Biochemist: The target is a bacteriocin immunity protein from Ligilactobacillus equi: MKHEERLAELNNKLGAFYEALDNETAQALVREAYYQINQGSPQANYHAIPQAMQELKRGLGTLSMRRANYLTGQSALLWRELEPYTRQSFLQNIGLARGYFG

The starting design is an 84-residue minibinder: MSERDSASILQALRQAARRDPEAFEAFYRRVERAGAGISRSVIEQIRFVLRIKADDPDGPAESGLTPEQVARLSALVDRIEREQ

This is the structural model for those sequences.
Amino acid sequence: MKHEERLAELNNKLGAFYEALDNETAQALVREAYYQINQGSPQANYHAIPQAMQELKRGLGTLSMRRANYLTGQSALLWRELEPYTRQSFLQNIGLARGYFG
Amino acid sequence: MSERDSASILQALRQAARRDPEAFEAFYRRVERAGAGISRSVIEQIRFVLRIKADDPDGPAESGLTPEQVARLSALVDRIEREQ
Repeated sequence: MKHEERLAELNNKLGAFYEALDNETAQALVREAYYQINQGSPQANYHAIPQAMQELKRGLGTLSMRRANYLTGQSALLWRELEPYTRQSFLQNIGLARGYFG
Repeated sequence: MSERDSASILQALRQAARRDPEAFEAFYRRVERAGAGISRSVIEQIRFVLRIKADDPDGPAESGLTPEQVARLSALVDRIEREQ
């Protein structure tokens, strides 16, 4: 159940970020991450989280290089809340990725 | 509504959105029974799913509520929010 609670928290942050964005390309990137982590089997969704979040970060970084200032005000604040989810160590610490210590 | 109950309902939402009419009906009845007691985070997640479907109607086949399901769920959530 903790995994589902952590996933629900991630999904809520994705939803808030999606609502705050004014950029359709950025919104499409968020939709893609959502699809990868929510629309397969539970096992597929779980294994997709690290890559989906890294691809979101990469896509947003590429967009920033081409279109300045797409993150402003509220959307910038919400991205700061999502950024930890792009890091493998953070995901491992909260139980959304496999831990190393076996 | 507890965080555990909210997470359980959101797991049911993911199943309902997999083009499974029985899962959708079970989810719909569960939201209906919760009524005004449903947490805001669950309402926000339902709205997010509905918003994604509206913004990307041709998205992945496995992603989707049907247009009929979208309309029914939207009406249910609107009714619940009027009662909160």

Where do they meet?

Structural biologist: On a mostly helical target surface that includes acidic Glu4 and Glu5, polar Asn11 and Asn12, and Tyr18, Arg31, Tyr34 and Tyr35. The binder presents helix 1, helix 3 and the following loop. All structures and binding effects here come from computation rather than measurement.

Biochemist: The starting design is our current lead. The first variant carries Ala7→Glu, Gln45→Glu, Phe48→Gly and Asp56→Lys. Ala7, in helix 1, touches target Glu4 and Glu5. In helix 3, Gln45 hydrogen-bonds to target Asn11 and Asn12, and Phe48 rests against target Leu14, Gly15, Tyr18 and Tyr34. Loop residue Asp56 forms a salt bridge with target Arg31. Going by predicted binding, is the variant worth synthesizing?

Structural biologist: No, it is predicted to bind far worse, and no reliable complex emerges. Glycine removes a large packing surface, and the new charges at 7 and 56 probably meet repulsion.

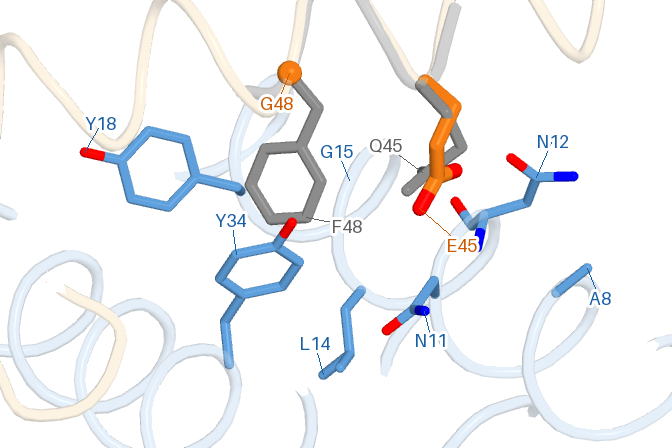
Phe48→Gly and Gln45→Glu overlaid on the lead's pose near target Asn12, Tyr18 and Tyr34, with old side chains gray, new ones orange and target residues blue. In every panel, a dashed line is a polar contact in that particular model; only those that persist from model to model count as bonds in the text.

Biochemist: Next come Arg14→Gly, Ile52→Leu, Asp56→Glu and Pro60→Asn. Arg14, in helix 1, pairs with target Glu4. Ile52, in helix 3, nestles against target Arg31, Tyr34 and Tyr35. That last tyrosine also hydrogen-bonds to binder Asp56 and touches Pro60 in the binder's loop. Which is expected to bind more tightly, variant or current lead?

Structural biologist: The lead, by a wide predicted margin. The variant cannot be placed with confidence. Losing the arginine's salt bridge may hurt, and even conservative swaps could spoil a close fit.

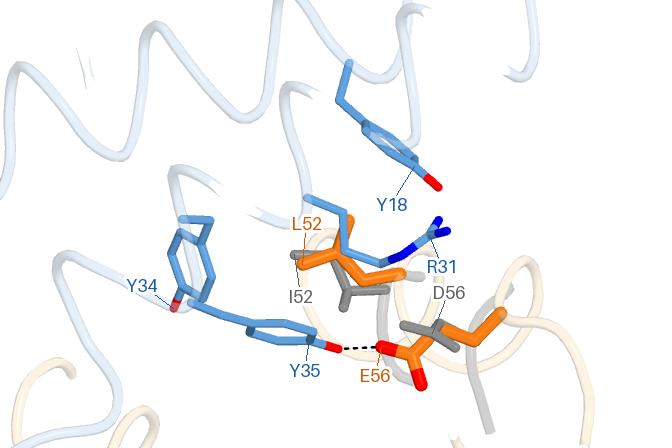
Ile52→Leu and Asp56→Glu beside target Arg31, Tyr34 and Tyr35.

Biochemist: Would Arg14→Gln, Phe48→Ser, Ile52→Val and Pro60→Tyr be a step backward? The original residues contact target Glu4 and the three tyrosines.

Structural biologist: Yes, predicted binding worsens sharply, with no dependable pose. Serine and valine offer less hydrophobic surface, so I suspect the tyrosines are left poorly covered.

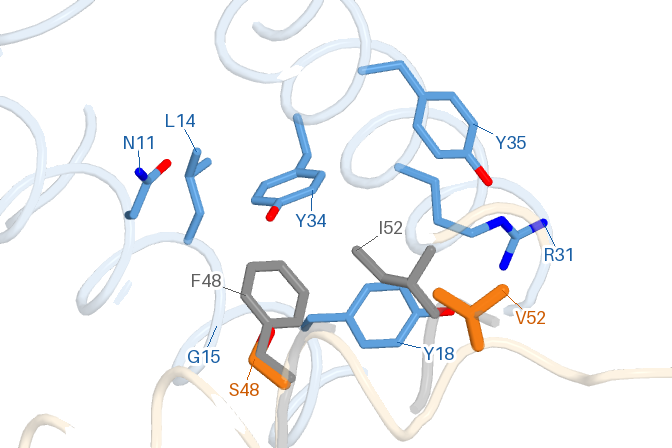
Phe48→Ser and Ile52→Val overlaid on the lead's pose near target Tyr18, Tyr34 and Tyr35.

Biochemist: Consider Ala16→Val, Gln45→Asn, Ile52→Leu and Asp55→Glu. Ala16 has no consistent partner, Gln45 meets the target's asparagine pair, Ile52 meets target Tyr34 and Tyr35, and Asp55, in helix 3, hydrogen-bonds to target Tyr18. As modelled, is the target held more firmly?

Structural biologist: No, much less firmly in the prediction, and the arrangement is uncertain. Charges are unchanged, which suggests that side-chain shape or reach matters.

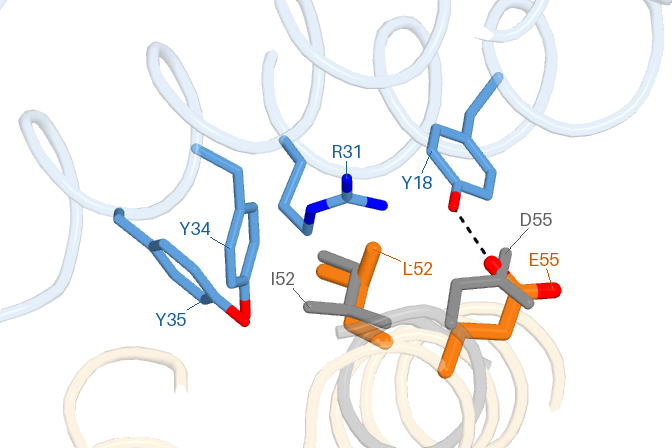
Ile52→Leu and Asp55→Glu beside target Tyr18, Arg31 and Tyr34.

Biochemist: In what direction, if any, would Arg4→Gln, Ile52→Met, Asp56→Leu and Glu62→Asp move binding? Arg4 touches target Met1, Ile52 and Asp56 share target Arg31 and Tyr35, and Glu62 grazes target Gln39.

Structural biologist: Steeply downward, as computed, without a trustworthy structure. Leucine can make neither the aspartate's salt bridge nor its hydrogen bond, which may contribute.

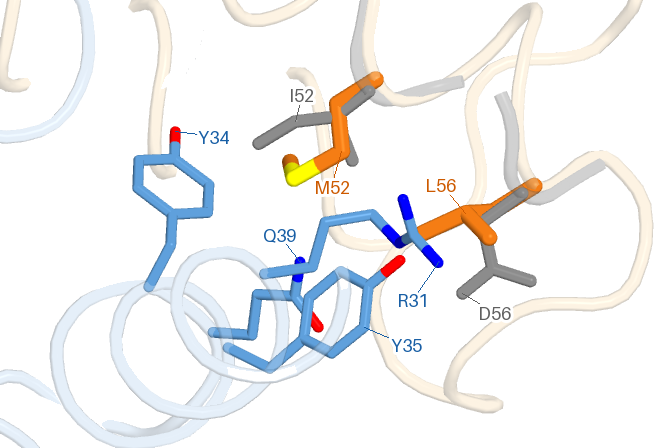
Ile52→Met and Asp56→Leu overlaid on the lead's pose near target Arg31 and Tyr35.

Biochemist: Another variant combines Ile52→Tyr, Asp56→Trp, Gly59→Tyr and Ser63→Thr. All four original residues touch target Tyr35, the last two only lightly, from the loop. Is it worth making?

Structural biologist: No, binding is expected to be far weaker, and no convincing pose appears. Three new aromatic side chains may crowd the same patch.

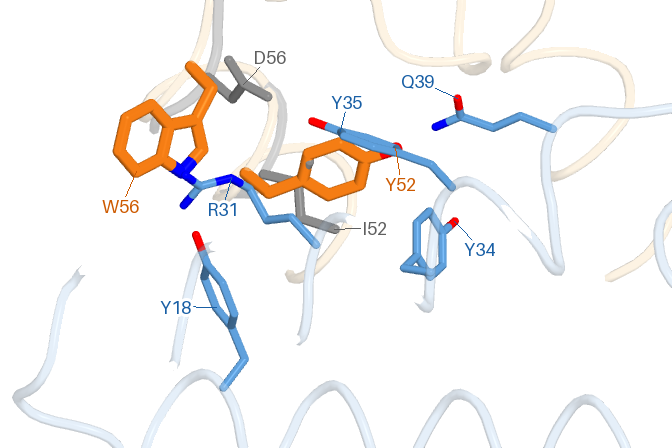
Ile52→Tyr and Asp56→Trp overlaid on the lead's pose near target Arg31, Tyr34 and Tyr35.

Biochemist: Compare Glu3→Gln, Gln45→Ile, Arg51→Met and Ile52→Arg with the current lead. The old residues contact target Glu5, Asn12, Tyr18 and Arg31, respectively. Which is expected to bind more tightly?

Structural biologist: The lead is predicted to, by far. The variant's placement is unresolved. Isoleucine at 45 gives up side-chain hydrogen bonds, and arginine at 52 could repel target Arg31.

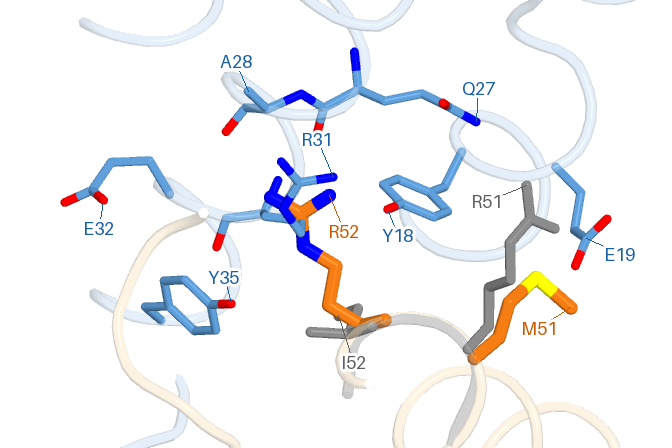
Ile52→Arg and Arg51→Met overlaid on the lead's pose near target Tyr18, Glu19 and Arg31.

Biochemist: Would Ala7→Leu, Leu10→Gln, Ile52→Phe and Gly59→Asp set the binder back? Ala7 faces the target's acidic pair, Leu10 brushes target Ala8, and Ile52 and Gly59 border target Tyr35.

Structural biologist: Yes, modelled binding falls a long way, with no well-defined complex. A rigid ring may not fit the isoleucine's space, though the other mutations could share the blame.

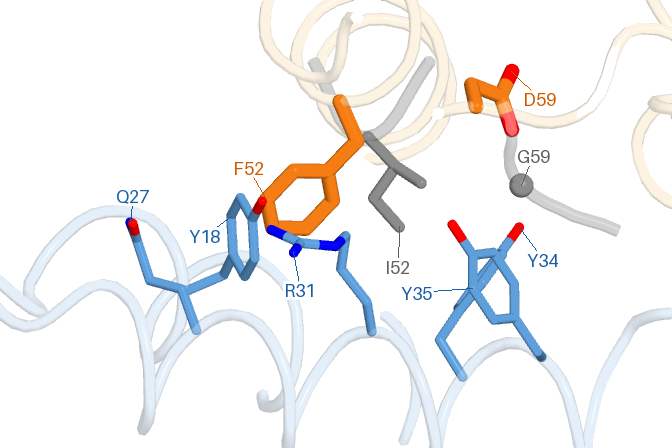
Ile52→Phe and Gly59→Asp overlaid on the lead's pose near target Arg31 and Tyr35.

Biochemist: I'm curious whether Phe48→Tyr, Asp55→Lys and Gly59→Ser are expected to give a firmer grip. Phe48 and Asp55 both contact target Tyr18, while Gly59 skims target Tyr35.

Structural biologist: No, the predicted grip is far looser and the pose unreliable. The added hydroxyl may be hard to bury, and lysine probably cannot reproduce the aspartate's hydrogen bond.

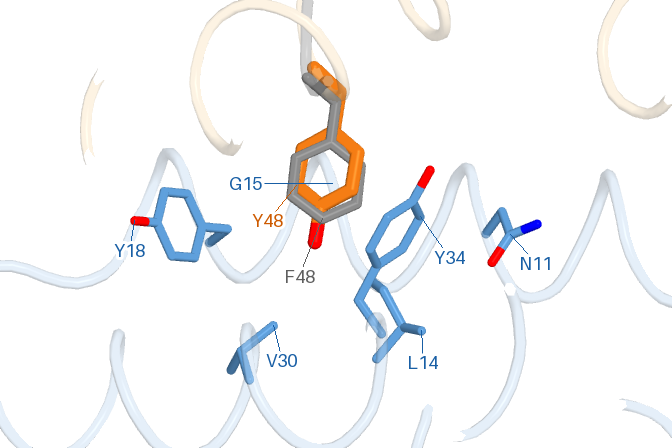
Phe48→Tyr overlaid on the lead's pose near target Leu14, Gly15, Tyr18 and Tyr34.

Biochemist: Which way would Gln45→Asn, Asp56→Tyr and Glu62→Lys move binding? Gln45 bonds to target Asn11 and Asn12, Asp56 to target Arg31 and Tyr35, and Glu62 just reaches target Gln39.

Structural biologist: Downward, in the prediction, and the binder docks differently. Asn45 now hydrogen-bonds to target Tyr18 and Arg31, Tyr56 lies against target Ala8, Asn11 and Asn12, and Lys62 grazes target Glu19. The lost salt bridge may help set the lead's orientation.

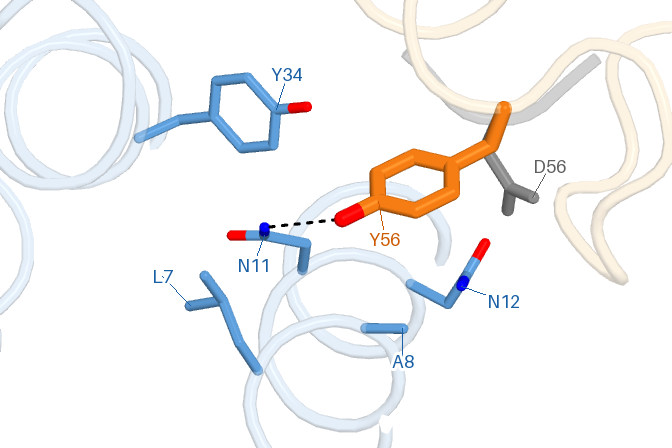
Asp56→Tyr near target Ala8, Asn11 and Asn12, with the old binder overlaid on the new pose.

Biochemist: Now take Ala17→Arg, Glu44→Asp, Gln45→Asn and Ser63→Phe. Ala17, in helix 1, and Glu44, in helix 3, lack consistent partners. Gln45 holds the target's asparagine pair, and Ser63 brushes target Tyr35 and Gln39. Is this one worth synthesizing?

Structural biologist: Yes, likely so. It is predicted to bind better and becomes the current lead, with all four mutations. Phe63 settles against target Tyr34, Tyr35, Asn38 and Gln39. Arg17 hydrogen-bonds to the backbone of target Asn38, a residue that binder Arg14 stops touching. Binder Asn45 and Ser41 hydrogen-bond to target Asn12, which Asp44 only grazes. Broader aromatic packing and new polar contacts plausibly help, but no single mutation can take the credit.

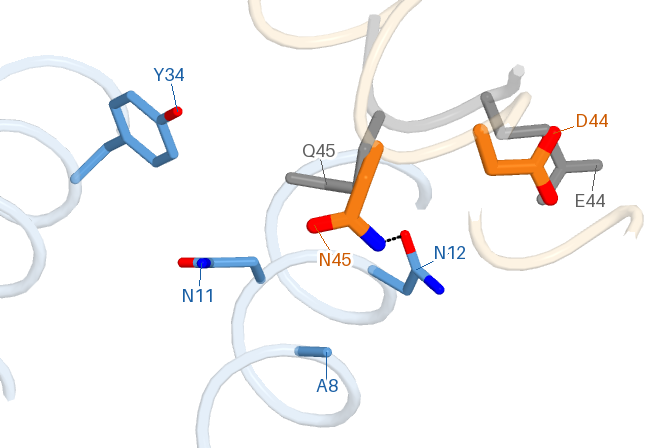
Gln45→Asn and Glu44→Asp beside target Ala8, Asn11 and Asn12.

Biochemist: On that background, consider Arg14→Met, Ile52→Lys and Asp56→Glu. Arg14 pairs with target Glu4, while the other two contact target Arg31 and Tyr35. Is the variant or the current lead expected to bind more tightly?

Structural biologist: The predictions strongly favor the lead and give the variant no credible pose. Methionine forfeits a salt bridge, and lysine probably sits badly beside the target's arginine.

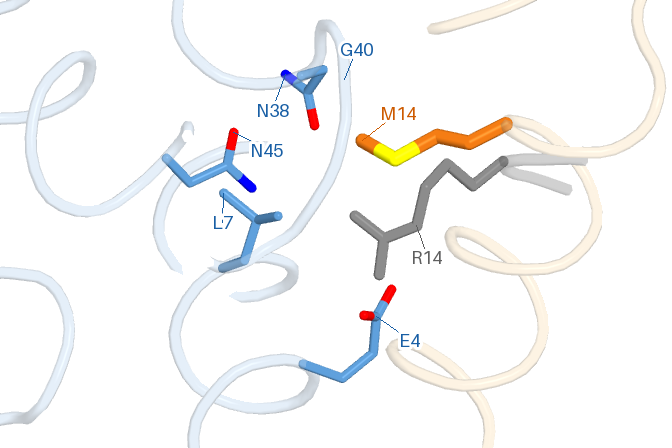
Arg14→Met overlaid on the lead's pose near target Glu4 and Asn38.

Biochemist: Would Glu3→Arg, Arg14→Phe and Phe63→Tyr be a step backward? Glu3 lies near the like charge of target Glu5, Arg14 bridges to target Glu4, and Phe63 covers the patch around target Tyr35.

Structural biologist: Yes, a large one, as modelled. Arg3 gains a salt bridge with target Glu5, but Phe14 trades the bridge to target Glu4 for contact with target Asn38. Tyr63 makes no lasting contact, and binder Asn45 loses its backbone hydrogen bond to target Asn12. Those losses apparently outweigh the new charge pair.

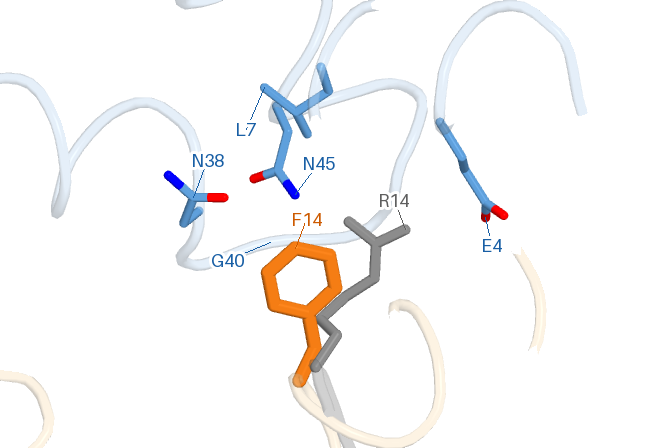
Arg14→Phe beside target Glu4 and Asn38.

Biochemist: Are Arg4→Glu, Ala7→Pro, Phe48→His and Glu62→Ala predicted to leave the target bound more firmly? In this lead, Arg4 grazes target Glu5, Ala7 touches target Glu4, Phe48 meets target Tyr18 and Tyr34, and Glu62 contacts target Gln39 and Gly40.

Structural biologist: No, far less firmly by prediction, with no clear docking position. Proline may distort helix 1, and histidine is a smaller, more polar substitute for phenylalanine.

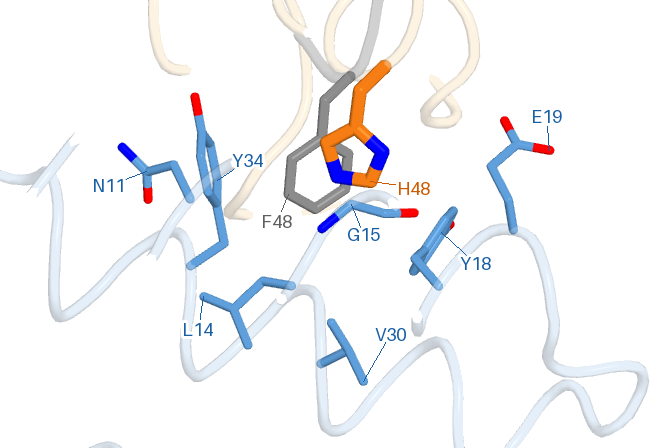
Phe48→His overlaid on the lead's pose near target Leu14, Tyr18 and Tyr34.

Biochemist: Where would Arg51→Lys, Asp56→Phe, Pro60→Met and Phe63→Ile take binding? Arg51 and Asp56 form salt bridges with target Glu19 and Arg31, respectively, while Pro60 and Phe63 lean on target Tyr35.

Structural biologist: Sharply downward, as predicted, and with a different pose. Lys51 moves to target Tyr34 and Tyr35, Phe56 and Met60 gather around target Asn12, and Ile63 meets target Glu19. As with tyrosine at 56, the rearrangement suggests that the aspartate helps orient the binder.

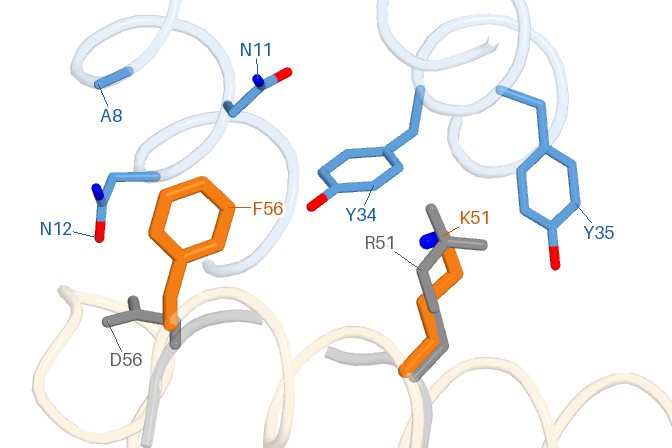
Asp56→Phe and Arg51→Lys near target Asn12, Tyr34 and Tyr35, with the old binder overlaid on the new pose.

Biochemist: Is a variant with Arg14→Tyr, Ile52→Phe and Gly59→Lys worth making? Arg14 pairs with target Glu4, and Ile52 presses against target Tyr35, which Gly59 brushes.

Structural biologist: No, it is expected to bind much worse, and its geometry is uncertain. A missing salt bridge and extra bulk at 52 are both plausible causes.

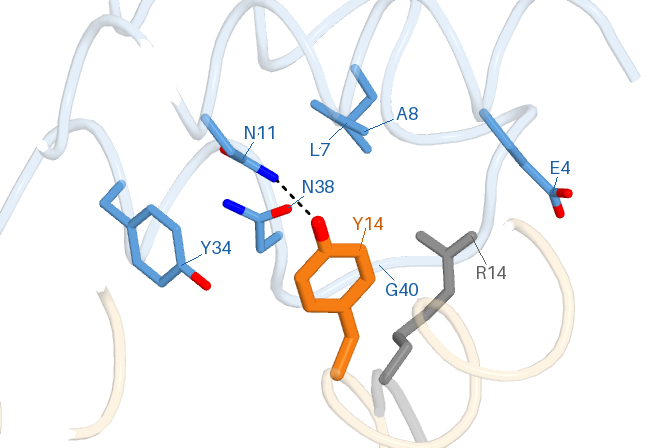
Arg14→Tyr beside target Glu4, Leu7 and Asn38.

Biochemist: Compare Ser6→Arg, Arg19→Gly and Asp44→Asn with the current lead. Ser6, in helix 1, and Arg19, in a loop, have no regular target contacts, and Asp44 grazes target Asn12. Which is expected to bind more tightly?

Structural biologist: The variant is predicted to, so all three mutations are kept. Arg6 forms a salt bridge with target Glu5, and binder Leu10 now rests against target Ala8. Gly19 makes no steady contact, and Asn44 still only skims target Asn12. Matching the acidic patch is a likely benefit, though it isn't isolated, and the contacts show no clear role for the other two mutations.

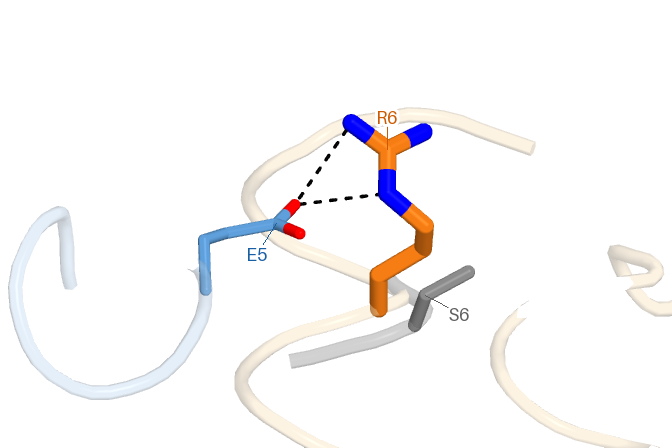
Ser6→Arg beside target Glu5.

Biochemist: Which design comes out best overall?

Structural biologist: That one. Its interface is confidently modelled, and its predicted binding is far better than the starting design's. It carries Ser6→Arg, Ala17→Arg, Arg19→Gly, Glu44→Asn, Gln45→Asn and Ser63→Phe.

Its sequence is: MSERDRASILQALRQARRGDPEAFEAFYRRVERAGAGISRSVINNIRFVLRIKADDPDGPAEFGLTPEQVARLSALVDRIEREQ

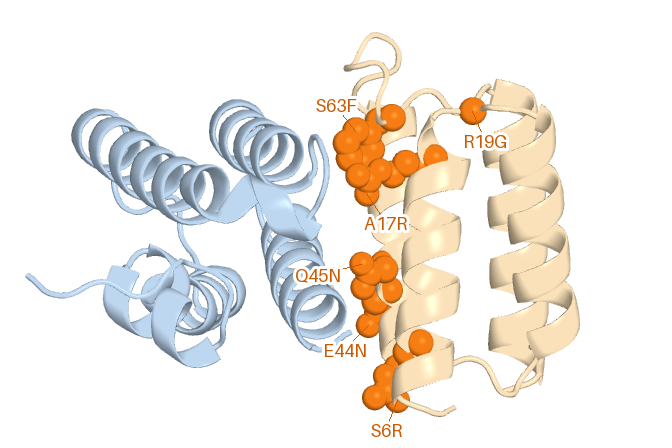
The final complex, with the target pale blue, the binder pale orange and side chains that differ from the start as orange spheres.

Biochemist: So what does this target want from a binder?

Structural biologist: The predictions favor a closely fitted hydrophobic center, with binder Phe48 and Ile52 against the target's tyrosines and Pro60 and Phe63 extending the patch. Around it, they favor complementary charges: Arg6 for target Glu5, Arg14 for target Glu4, Arg51 for target Glu19 and Asp56 for target Arg31. Hydrogen bonds complete the rim, from Ser41 and Asn45 to target Asn12, Asp55 to target Tyr18, and Arg17 to the backbone of target Asn38.

They argue against making binder Phe48 smaller or more polar, reshaping or charging Ile52, and replacing Arg14, Asp55 or Asp56. Every variant altering one of those fares worse, although always alongside other mutations. The variants with predicted gains leave them intact and add contacts at the edges, from positions that start with few or none.